Engineer: The target is a DUF6894 domain-containing protein from Rhizobium, possibly just one domain of it: MLYYFNLCSDDWIDIDQQGVDLPTLEDARREADRAAREMVAELVLENRRIDGLRFEIADQDGNRLETVRFRDVIRFE

The starting binder is a nanobody: QLQLVESGGGLVQAGGSMRLSCAASRRKILLSMGWHRQAPGKQRELVAKIIGFIKTYADSVKGRFTISRDNTKNTVYLQMNSLKVEDTAVYYCAAKTMYPFEGYWGQGTQVTVSS

Predicted starting complex, target first:
Amino acid sequence: MLYYFNLCSDDWIDIDQQGVDLPTLEDARREADRAAREMVAELVLENRRIDGLRFEIADQDGNRLETVRFRDVIRFE
Amino acid sequence: QLQLVESGGGLVQAGGSMRLSCAASRRKILLSMGWHRQAPGKQRELVAKIIGFIKTYADSVKGRFTISRDNTKNTVYLQMNSLKVEDTAVYYCAAKTMYPFEGYWGQGTQVTVSS
């Protein structure tokens, strides 16, 4: 199925116009989590805030299927 | 100011392979990097984009082209296999940054596929 990875903040949205063909929503969530972790690492190095940043995974019709928040991909335990 | 430097273009026979490289001149927080192309008389079109590990491709290149990134060098690659005459175009590197939220383009590199 085709999944669209929209990157959102409080101030802007980067809309994915192409999408990625993945077998399941769980695969899409996993990819978004991996991407978010890499981006969080860069944000930490640059002393930038991560609150409000998230991936919004959508289908072809624009329906939001899942949200992956950057603050939730970090382990504190 | 971010500068994008492309390399690797040129002339190749149909069925052949070629790899393009694009390096960012300085480290920035990158939202995405990718490749677009523009054939003569046609509109610029997305070829491939990478956001973290998420890779997206135009339908016309799926299965033939692979985008990848060198995490240590702020560099993106486009491996082009099974090249066709219709892949002939100027290929542009593109990047988007987060702080500030801005887009950047390279100068382009010509890829010519001969039959």
């Amino acid at each position: 199925m085709l999944y669209y990875f929209n990157l959102c903040s409080d101030d802007w949205i980067d809309i994915d116009q192409q999408g990625v063909d993945l077998p399941t929503l769980e695969d899409a969530r996993r990819e978004a989590d991996r991407a978010a972790r890499e981006m969080v690492a860069e944000l930490v190095l640059e002393n930038r805030r991560i609150d409000g940043l998230r991936f919004e995974i959508a289908d072809q019709d624009g329906n939001r299927l899942e949200t992956v928040r950057f603050r939730d991909v970090i382990r504190f335990e | 100011q971010l500068q994008l430097v492309e390399s690797g273009g040129g002339l190749v026979q149909a069925g052949g392979s070629m790899r393009l490289s694009c390096a960012a001149s300085r480290r920035k927080i990158l939202l995405s990097m990718g490749w677009h192309r523009q054939a003569p008389g046609k509109q610029r079109e997305l070829v491939a984009k990478i956001i973290g590990f998420i890779k997206t491709y135009a339908d016309s290149v799926k299965g033939r082209f692979t985008i990848s990134r060198d995490n240590t060098k702020n560099t993106v690659y486009l491996q082009m296999n099974s090249l066709k005459v219709e892949d002939t175009a100027v290929y542009y590197c593109a990047a988007k940054t987060m702080y500030p939220f801005e887009g950047y383009w390279g100068q382009g590199t010509q890829v010519t596929v001969s039959s």

Where do they meet?

Analyst: All structures and binding outcomes here are computed predictions, not measurements. Numbering is sequential along each chain, with no antibody scheme. The site spans a helical stretch of the target, from Glu31 to Glu46, the strand residues Phe5, Leu7 and Phe55, and loops bearing Trp12, Asp14, Gln18 and Arg48. It mixes hydrophobic side chains with many acidic ones. All three of the nanobody's CDR loops touch it, as does some framework.

Engineer: Take the starting binder as the current lead. Does binding get better or worse with its I51E substitution?

Analyst: Worse, the prediction says. Ile51 in CDR2 rests against the target's Met39 and Phe55. The glutamate design has no reliable modelled pose, so its contacts are unknown, but a charge is probably costly beside those nonpolar side chains.

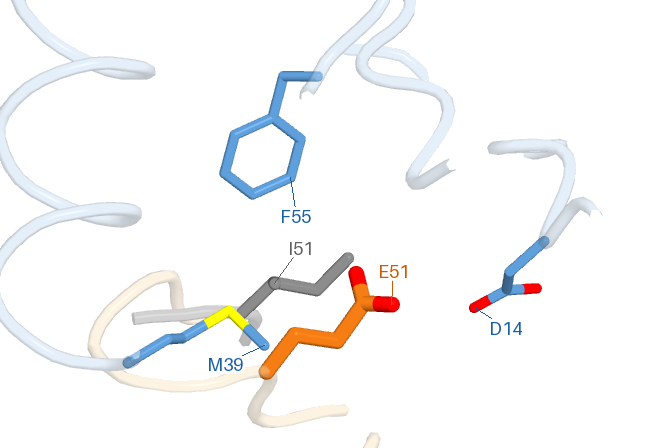
I51E near target Asp14, Met39 and Phe55, with the old side chain gray, the new one orange and target residues blue. Only one of the repeated predictions is pictured each time, with dashes for its possible hydrogen bonds; the discussion ignores those that don't recur across predictions.

Engineer: Estimate whether F53T improves, impairs or maintains binding.

Analyst: It is expected to improve it greatly, and this design becomes the current lead. Like Phe53, Thr53 in CDR2 lies against the target's Arg34 and Glu38. It adds a hydrogen bond to the backbone of target Ala35, and its own backbone bonds to Glu38. A small polar residue seems to fit this helix more closely. Elsewhere, binder Leu46 gains a backbone hydrogen bond to target Gln18, while binder Met98 leaves target Met39.

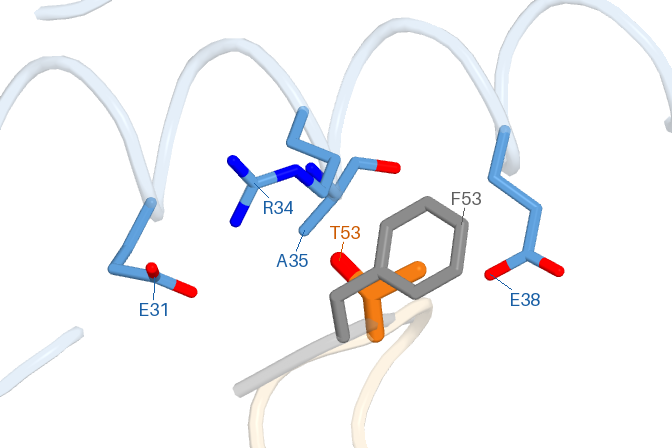
F53T beside target Glu31, Arg34, Ala35 and Glu38.

Engineer: Predict which way T53R shifts affinity.

Analyst: Downward; predicted affinity drops, so Thr53 stays. Arginine touches the target's Arg34 and Ala35 but gives up threonine's hydrogen bonds, and its positive charge sits close to Arg34, which probably repels it. Binder Arg27 also loses its salt bridge to target Glu42.

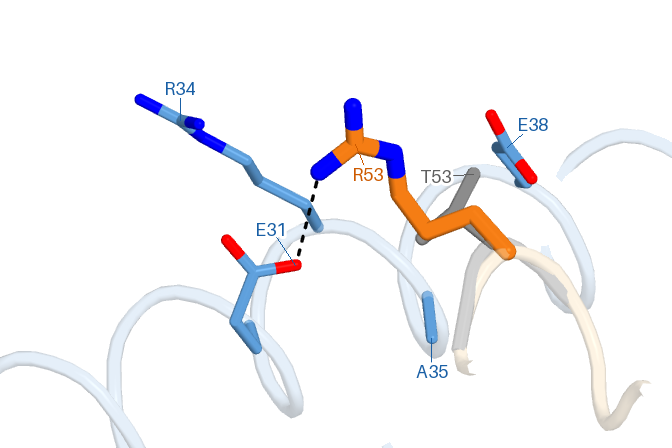
T53R beside target Glu31, Arg34, Ala35 and Glu38.

Engineer: After R27N, does binding go down?

Analyst: Yes, predicted binding falls sharply. Arg27 in CDR1 forms salt bridges with the target's Glu42 and Glu46. Asparagine, short and neutral, makes neither and only grazes target Gln18 in an altered pose. That acidic helix face appears to suit a long, positive side chain.

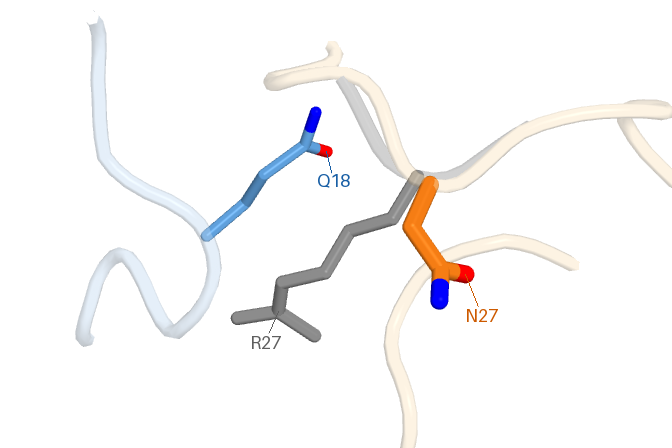
R27N near target Gln18, with the old binder laid onto the new pose.

Engineer: Is binding better or worse with S32R?

Analyst: Far worse, as modelled. Ser32 in CDR1 only brushes the target's Asp14. Arginine forms a salt bridge with it and presses against target Leu7 and Trp12, but binder Leu31 loses its contacts with all of them and moves to target Met39. The rearrangement may cost more than the salt bridge returns.

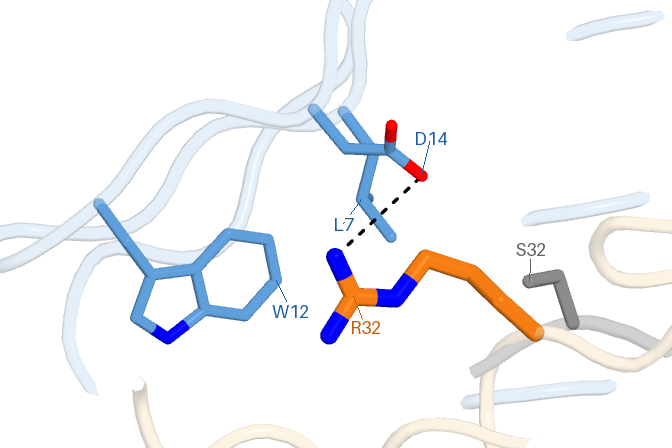
S32R with target Leu7, Trp12 and Asp14.

Engineer: Would R27H improve, impair or maintain binding?

Analyst: It is predicted to impair it severely. Histidine hardly reaches the target's Glu42 and Glu46, and arginine's salt bridges are gone. Like asparagine, it is shorter and mostly uncharged, which again suggests a need for reach and charge.

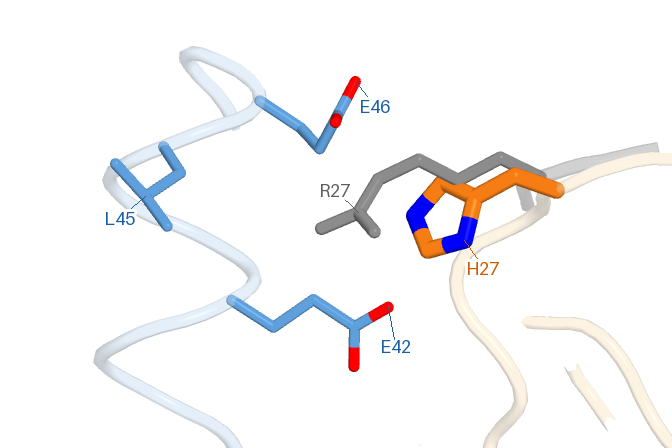
R27H with target Glu42, Leu45 and Glu46.

Engineer: In which direction does F101A move affinity?

Analyst: Neither; computed affinity is about the same, and the current lead keeps Phe101. Both residues contact the target's Trp12 from CDR3, so the phenyl ring itself seems to add little.

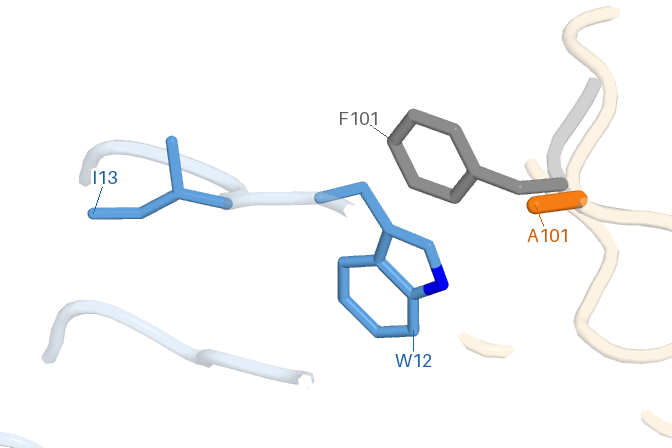
F101A next to target Trp12 and Ile13.

Engineer: Does binding drop with Y99L?

Analyst: Yes, the predicted drop is large. Tyr99 in CDR3 leans on the target's Arg48 and hydrogen bonds to the backbone of target Arg49. Leucine keeps the Arg48 contact but has neither the flat ring nor the hydroxyl, which plausibly hold CDR3 against this target loop. The backbone hydrogen bonds from binder Leu46 and Thr53 also disappear.

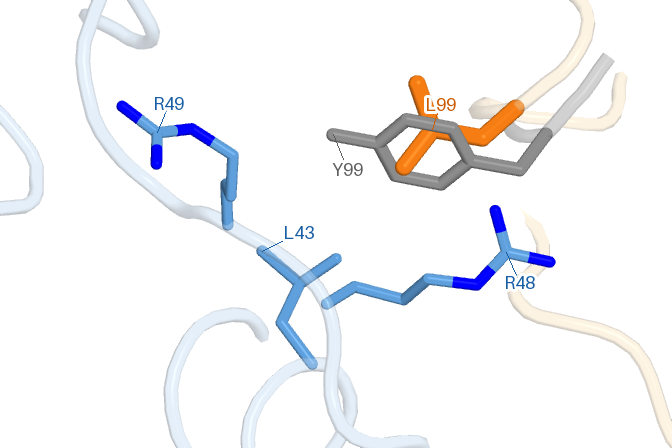
Y99L among target Leu43, Arg48 and Arg49.

Engineer: Can you tell me whether binding to the target gets worse or better with A58S?

Analyst: Neither, by the prediction, so Ala58 stays. This CDR2 position only skims the target's Gln18 with either residue. The backbone hydrogen bonds from binder Leu46 and Thr53 vanish here too, so their loss alone is unlikely to explain the Y99L result.

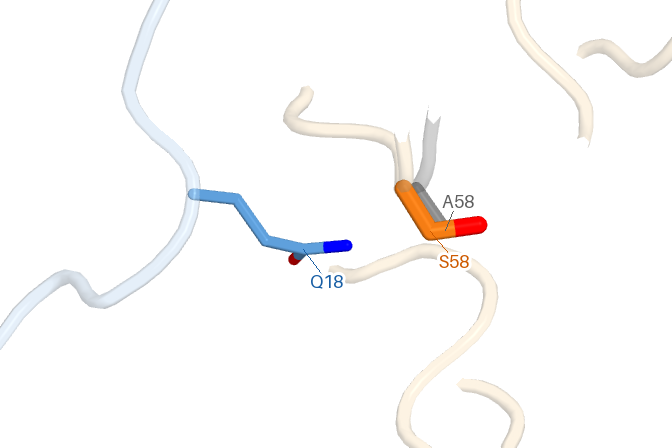
A58S beside target Gln18.

Engineer: Estimate whether T56H helps, harms or maintains binding.

Analyst: It is expected to maintain it, and the current lead stands. Thr56 in CDR2 hydrogen bonds to the target's Gln18. Histidine trades that bond for broader contact along target Gln18, Gly19 and Val20. Meanwhile, target Glu42 switches its salt bridge from binder Arg27 to binder Arg69. The gains and losses may cancel.

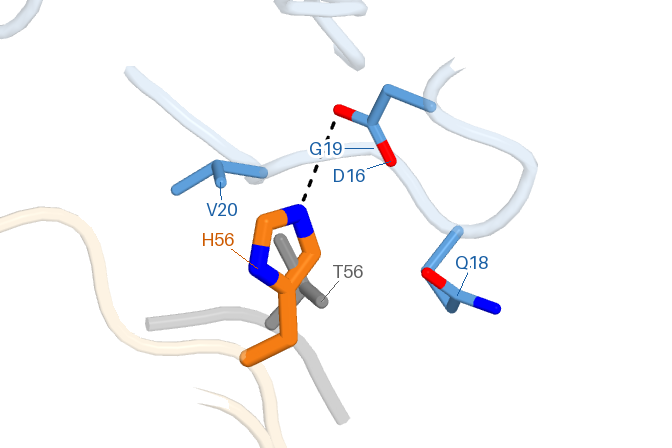
T56H with target Asp16, Gln18, Gly19 and Val20.

Engineer: Predict how G52Y shifts affinity.

Analyst: In neither direction; modelled affinity is roughly unchanged, and Gly52 is kept. This CDR2 glycine has only faint contact with the target helix. Tyrosine lies along the target's Glu38, Met39 and Glu42 and hydrogen bonds to Glu42. However, binder Arg27 loses its bridge to that glutamate, and binder Ile29 leaves target Leu43 and Arg48. CDR2 apparently gains at CDR1's expense.

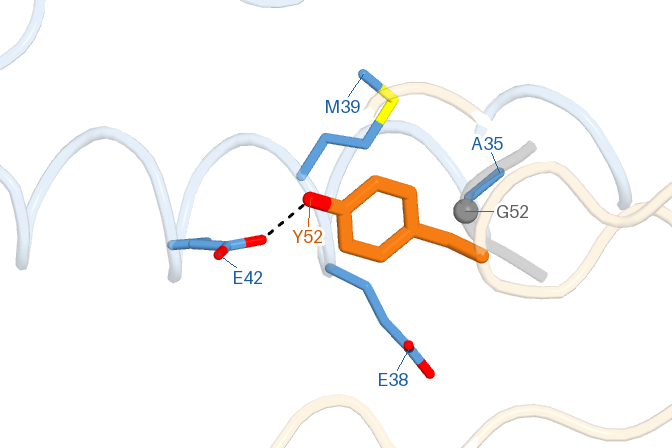
G52Y with target Ala35, Glu38, Met39 and Glu42.

Engineer: After F101Y, does binding go down?

Analyst: No, predicted binding goes up, and this design becomes the current lead, carrying Thr53 with it. Tyrosine stays against the target's Trp12 and also reaches target Asp14 with a hydrogen bond. Since removing the ring changes little, its value here probably lies in presenting a hydroxyl to that aspartate.

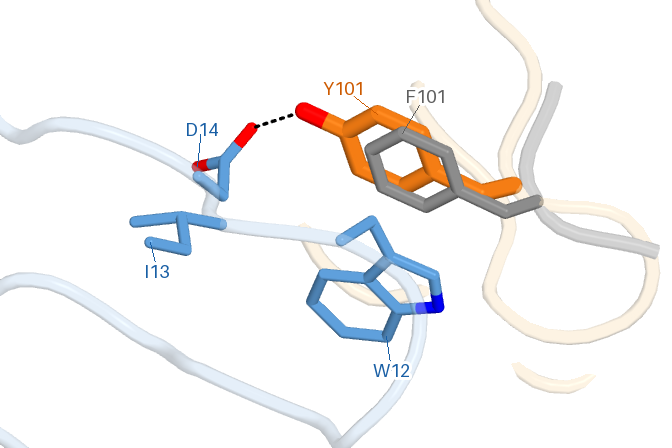
F101Y next to target Trp12, Ile13 and Asp14.

Engineer: Is binding worse or better with Y99F?

Analyst: Much worse, as computed. In the current lead, Tyr99 sits against the target's Leu43 and Arg48, whereas phenylalanine finds no consistent contact. Only the hydroxyl is removed, which points to a role for it. Its hydrogen bond to target Arg49 is not seen in this lead, though, so the contacts don't fully explain the loss.

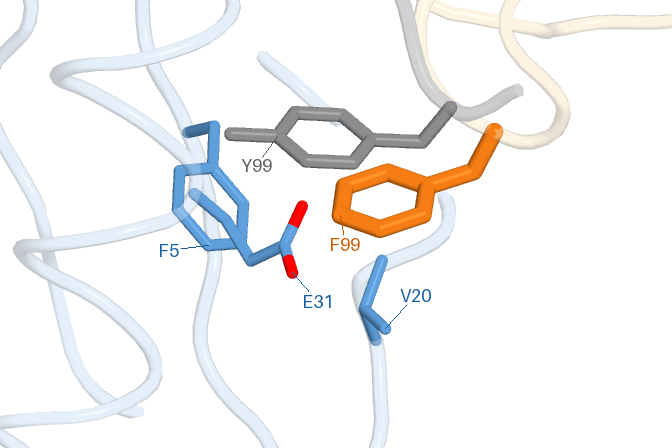
Y99F with target Phe5, Val20 and Glu31, the old binder laid onto the new pose.

Engineer: Does Y99V improve, impair or maintain binding?

Analyst: It is predicted to impair it. Valine still touches the target's Arg48 but not Leu43. Binder Met98 picks up target Leu43 and Met39, apparently without making up for the tyrosine. None of the purely hydrophobic replacements matches it.

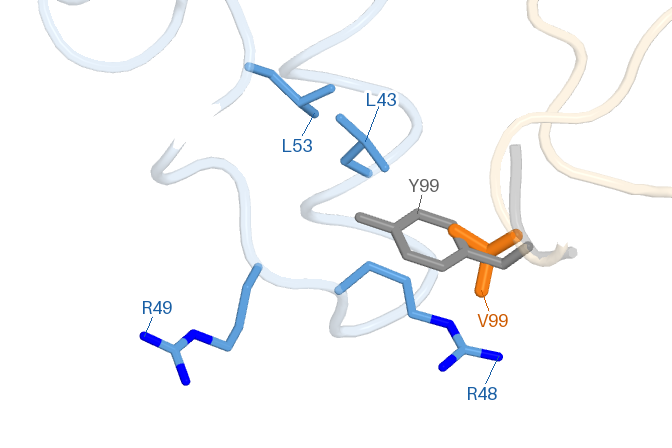
Y99V among target Leu43, Arg48, Arg49 and Leu53.

Engineer: Which way does K28I shift affinity?

Analyst: Upward; predicted affinity rises, and Ile28 joins Thr53 and Tyr101 in the current lead. Neither lysine nor isoleucine holds a lasting target contact at this CDR1 position, so the effect looks indirect. Its neighbours rearrange: Arg27 settles against target Glu42, Ile29 against target Glu38 and Leu30 against target Met39, while Leu31 leaves the target's Leu7, Trp12 and Asp14. Isoleucine may favor a loop shape that fits the helix better.

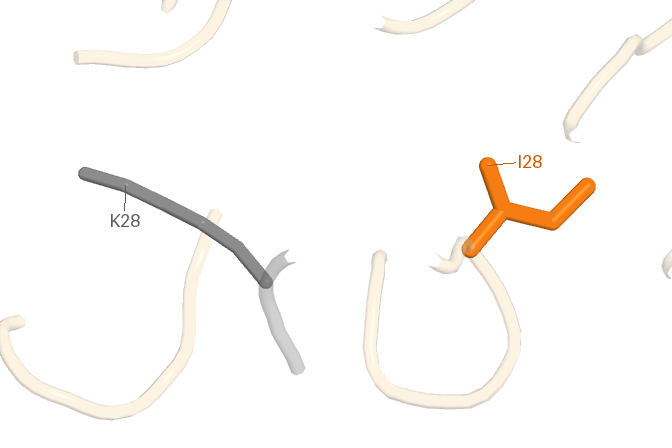
K28I with the old binder laid onto the new pose and no target residue close enough to draw.

Engineer: Does binding fall after L30F?

Analyst: Yes, it is predicted to fall. Leu30 in CDR1 nestles among the target's Met39, Glu42 and Leu43, while phenylalanine only grazes Met39. Binder Ile29 slides from target Glu38 and Glu42 to Leu43 and Glu46. The rigid ring probably fits poorly and displaces the loop.

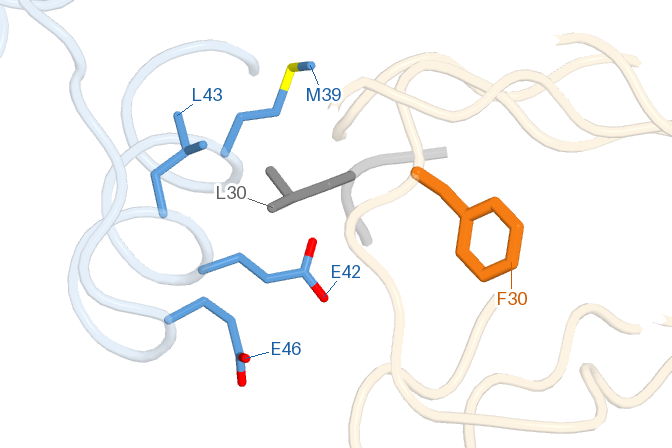
L30F with target Met39, Glu42, Leu43 and Glu46.

Engineer: Does binding get better or worse with L30I?

Analyst: Far worse, according to the prediction, so Leu30 stays. Isoleucine loses the target's Met39 and Leu43 and scarcely meets Glu42, and binder Ile29 slides along the helix again. Isoleucine matches leucine in size but branches nearer the backbone, so shape seems to matter beyond hydrophobicity.

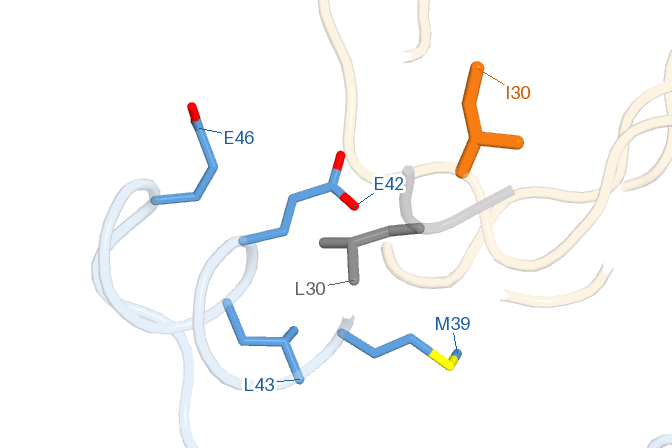
L30I with target Met39, Glu42, Leu43 and Glu46.

Engineer: Which design ranks best overall?

Analyst: The one combining K28I, F53T and F101Y. It is predicted to bind far better than the start, and its interface is modelled with confidence. Its sequence is: QLQLVESGGGLVQAGGSMRLSCAASRRIILLSMGWHRQAPGKQRELVAKIIGTIKTYADSVKGRFTISRDNTKNTVYLQMNSLKVEDTAVYYCAAKTMYPYEGYWGQGTQVTVSS

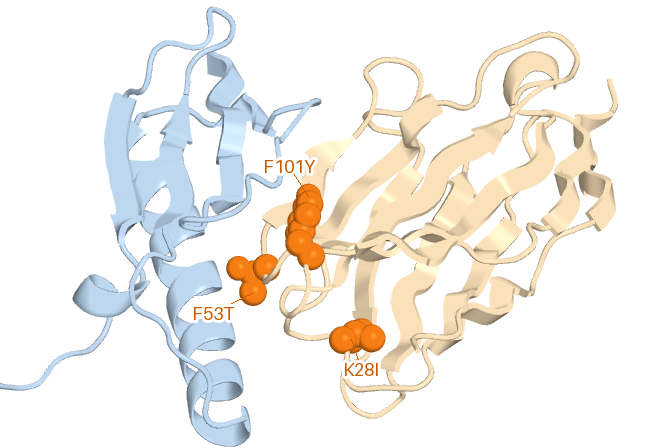
The whole final complex, with the target pale blue, the binder pale orange and the side chains that differ from the start as orange spheres.

Engineer: What does this target want from a binder?

Analyst: Along the target helix, the predictions favor a long positive side chain at binder position 27 facing Glu42, leucine's particular shape at 30 against Met39 and Leu43, and a small hydrogen-bonding threonine at 53 beside Ala35. At the target's loops, they favor tyrosine at binder positions 99, against Arg48, and 101, reaching Asp14. Isoleucine is preferred to glutamate at 51 and, apparently for loop shape, to lysine at 28.

The modelled interface also uses binder Ile54 against target Phe5 and Phe55, and salt bridges from binder Lys49 to target Asp14 and binder Arg69 to target Glu38, though no substitution tests these. The changes at binder positions 52, 56 and 58 make little difference.

The predictions disfavor a negative charge on the hydrophobic patch at binder position 51, arginine at 32 or 53, shorter neutral residues at 27, phenylalanine or isoleucine at 30, and purely hydrophobic residues at 99. They favor judging each new contact together with what its neighbours give up.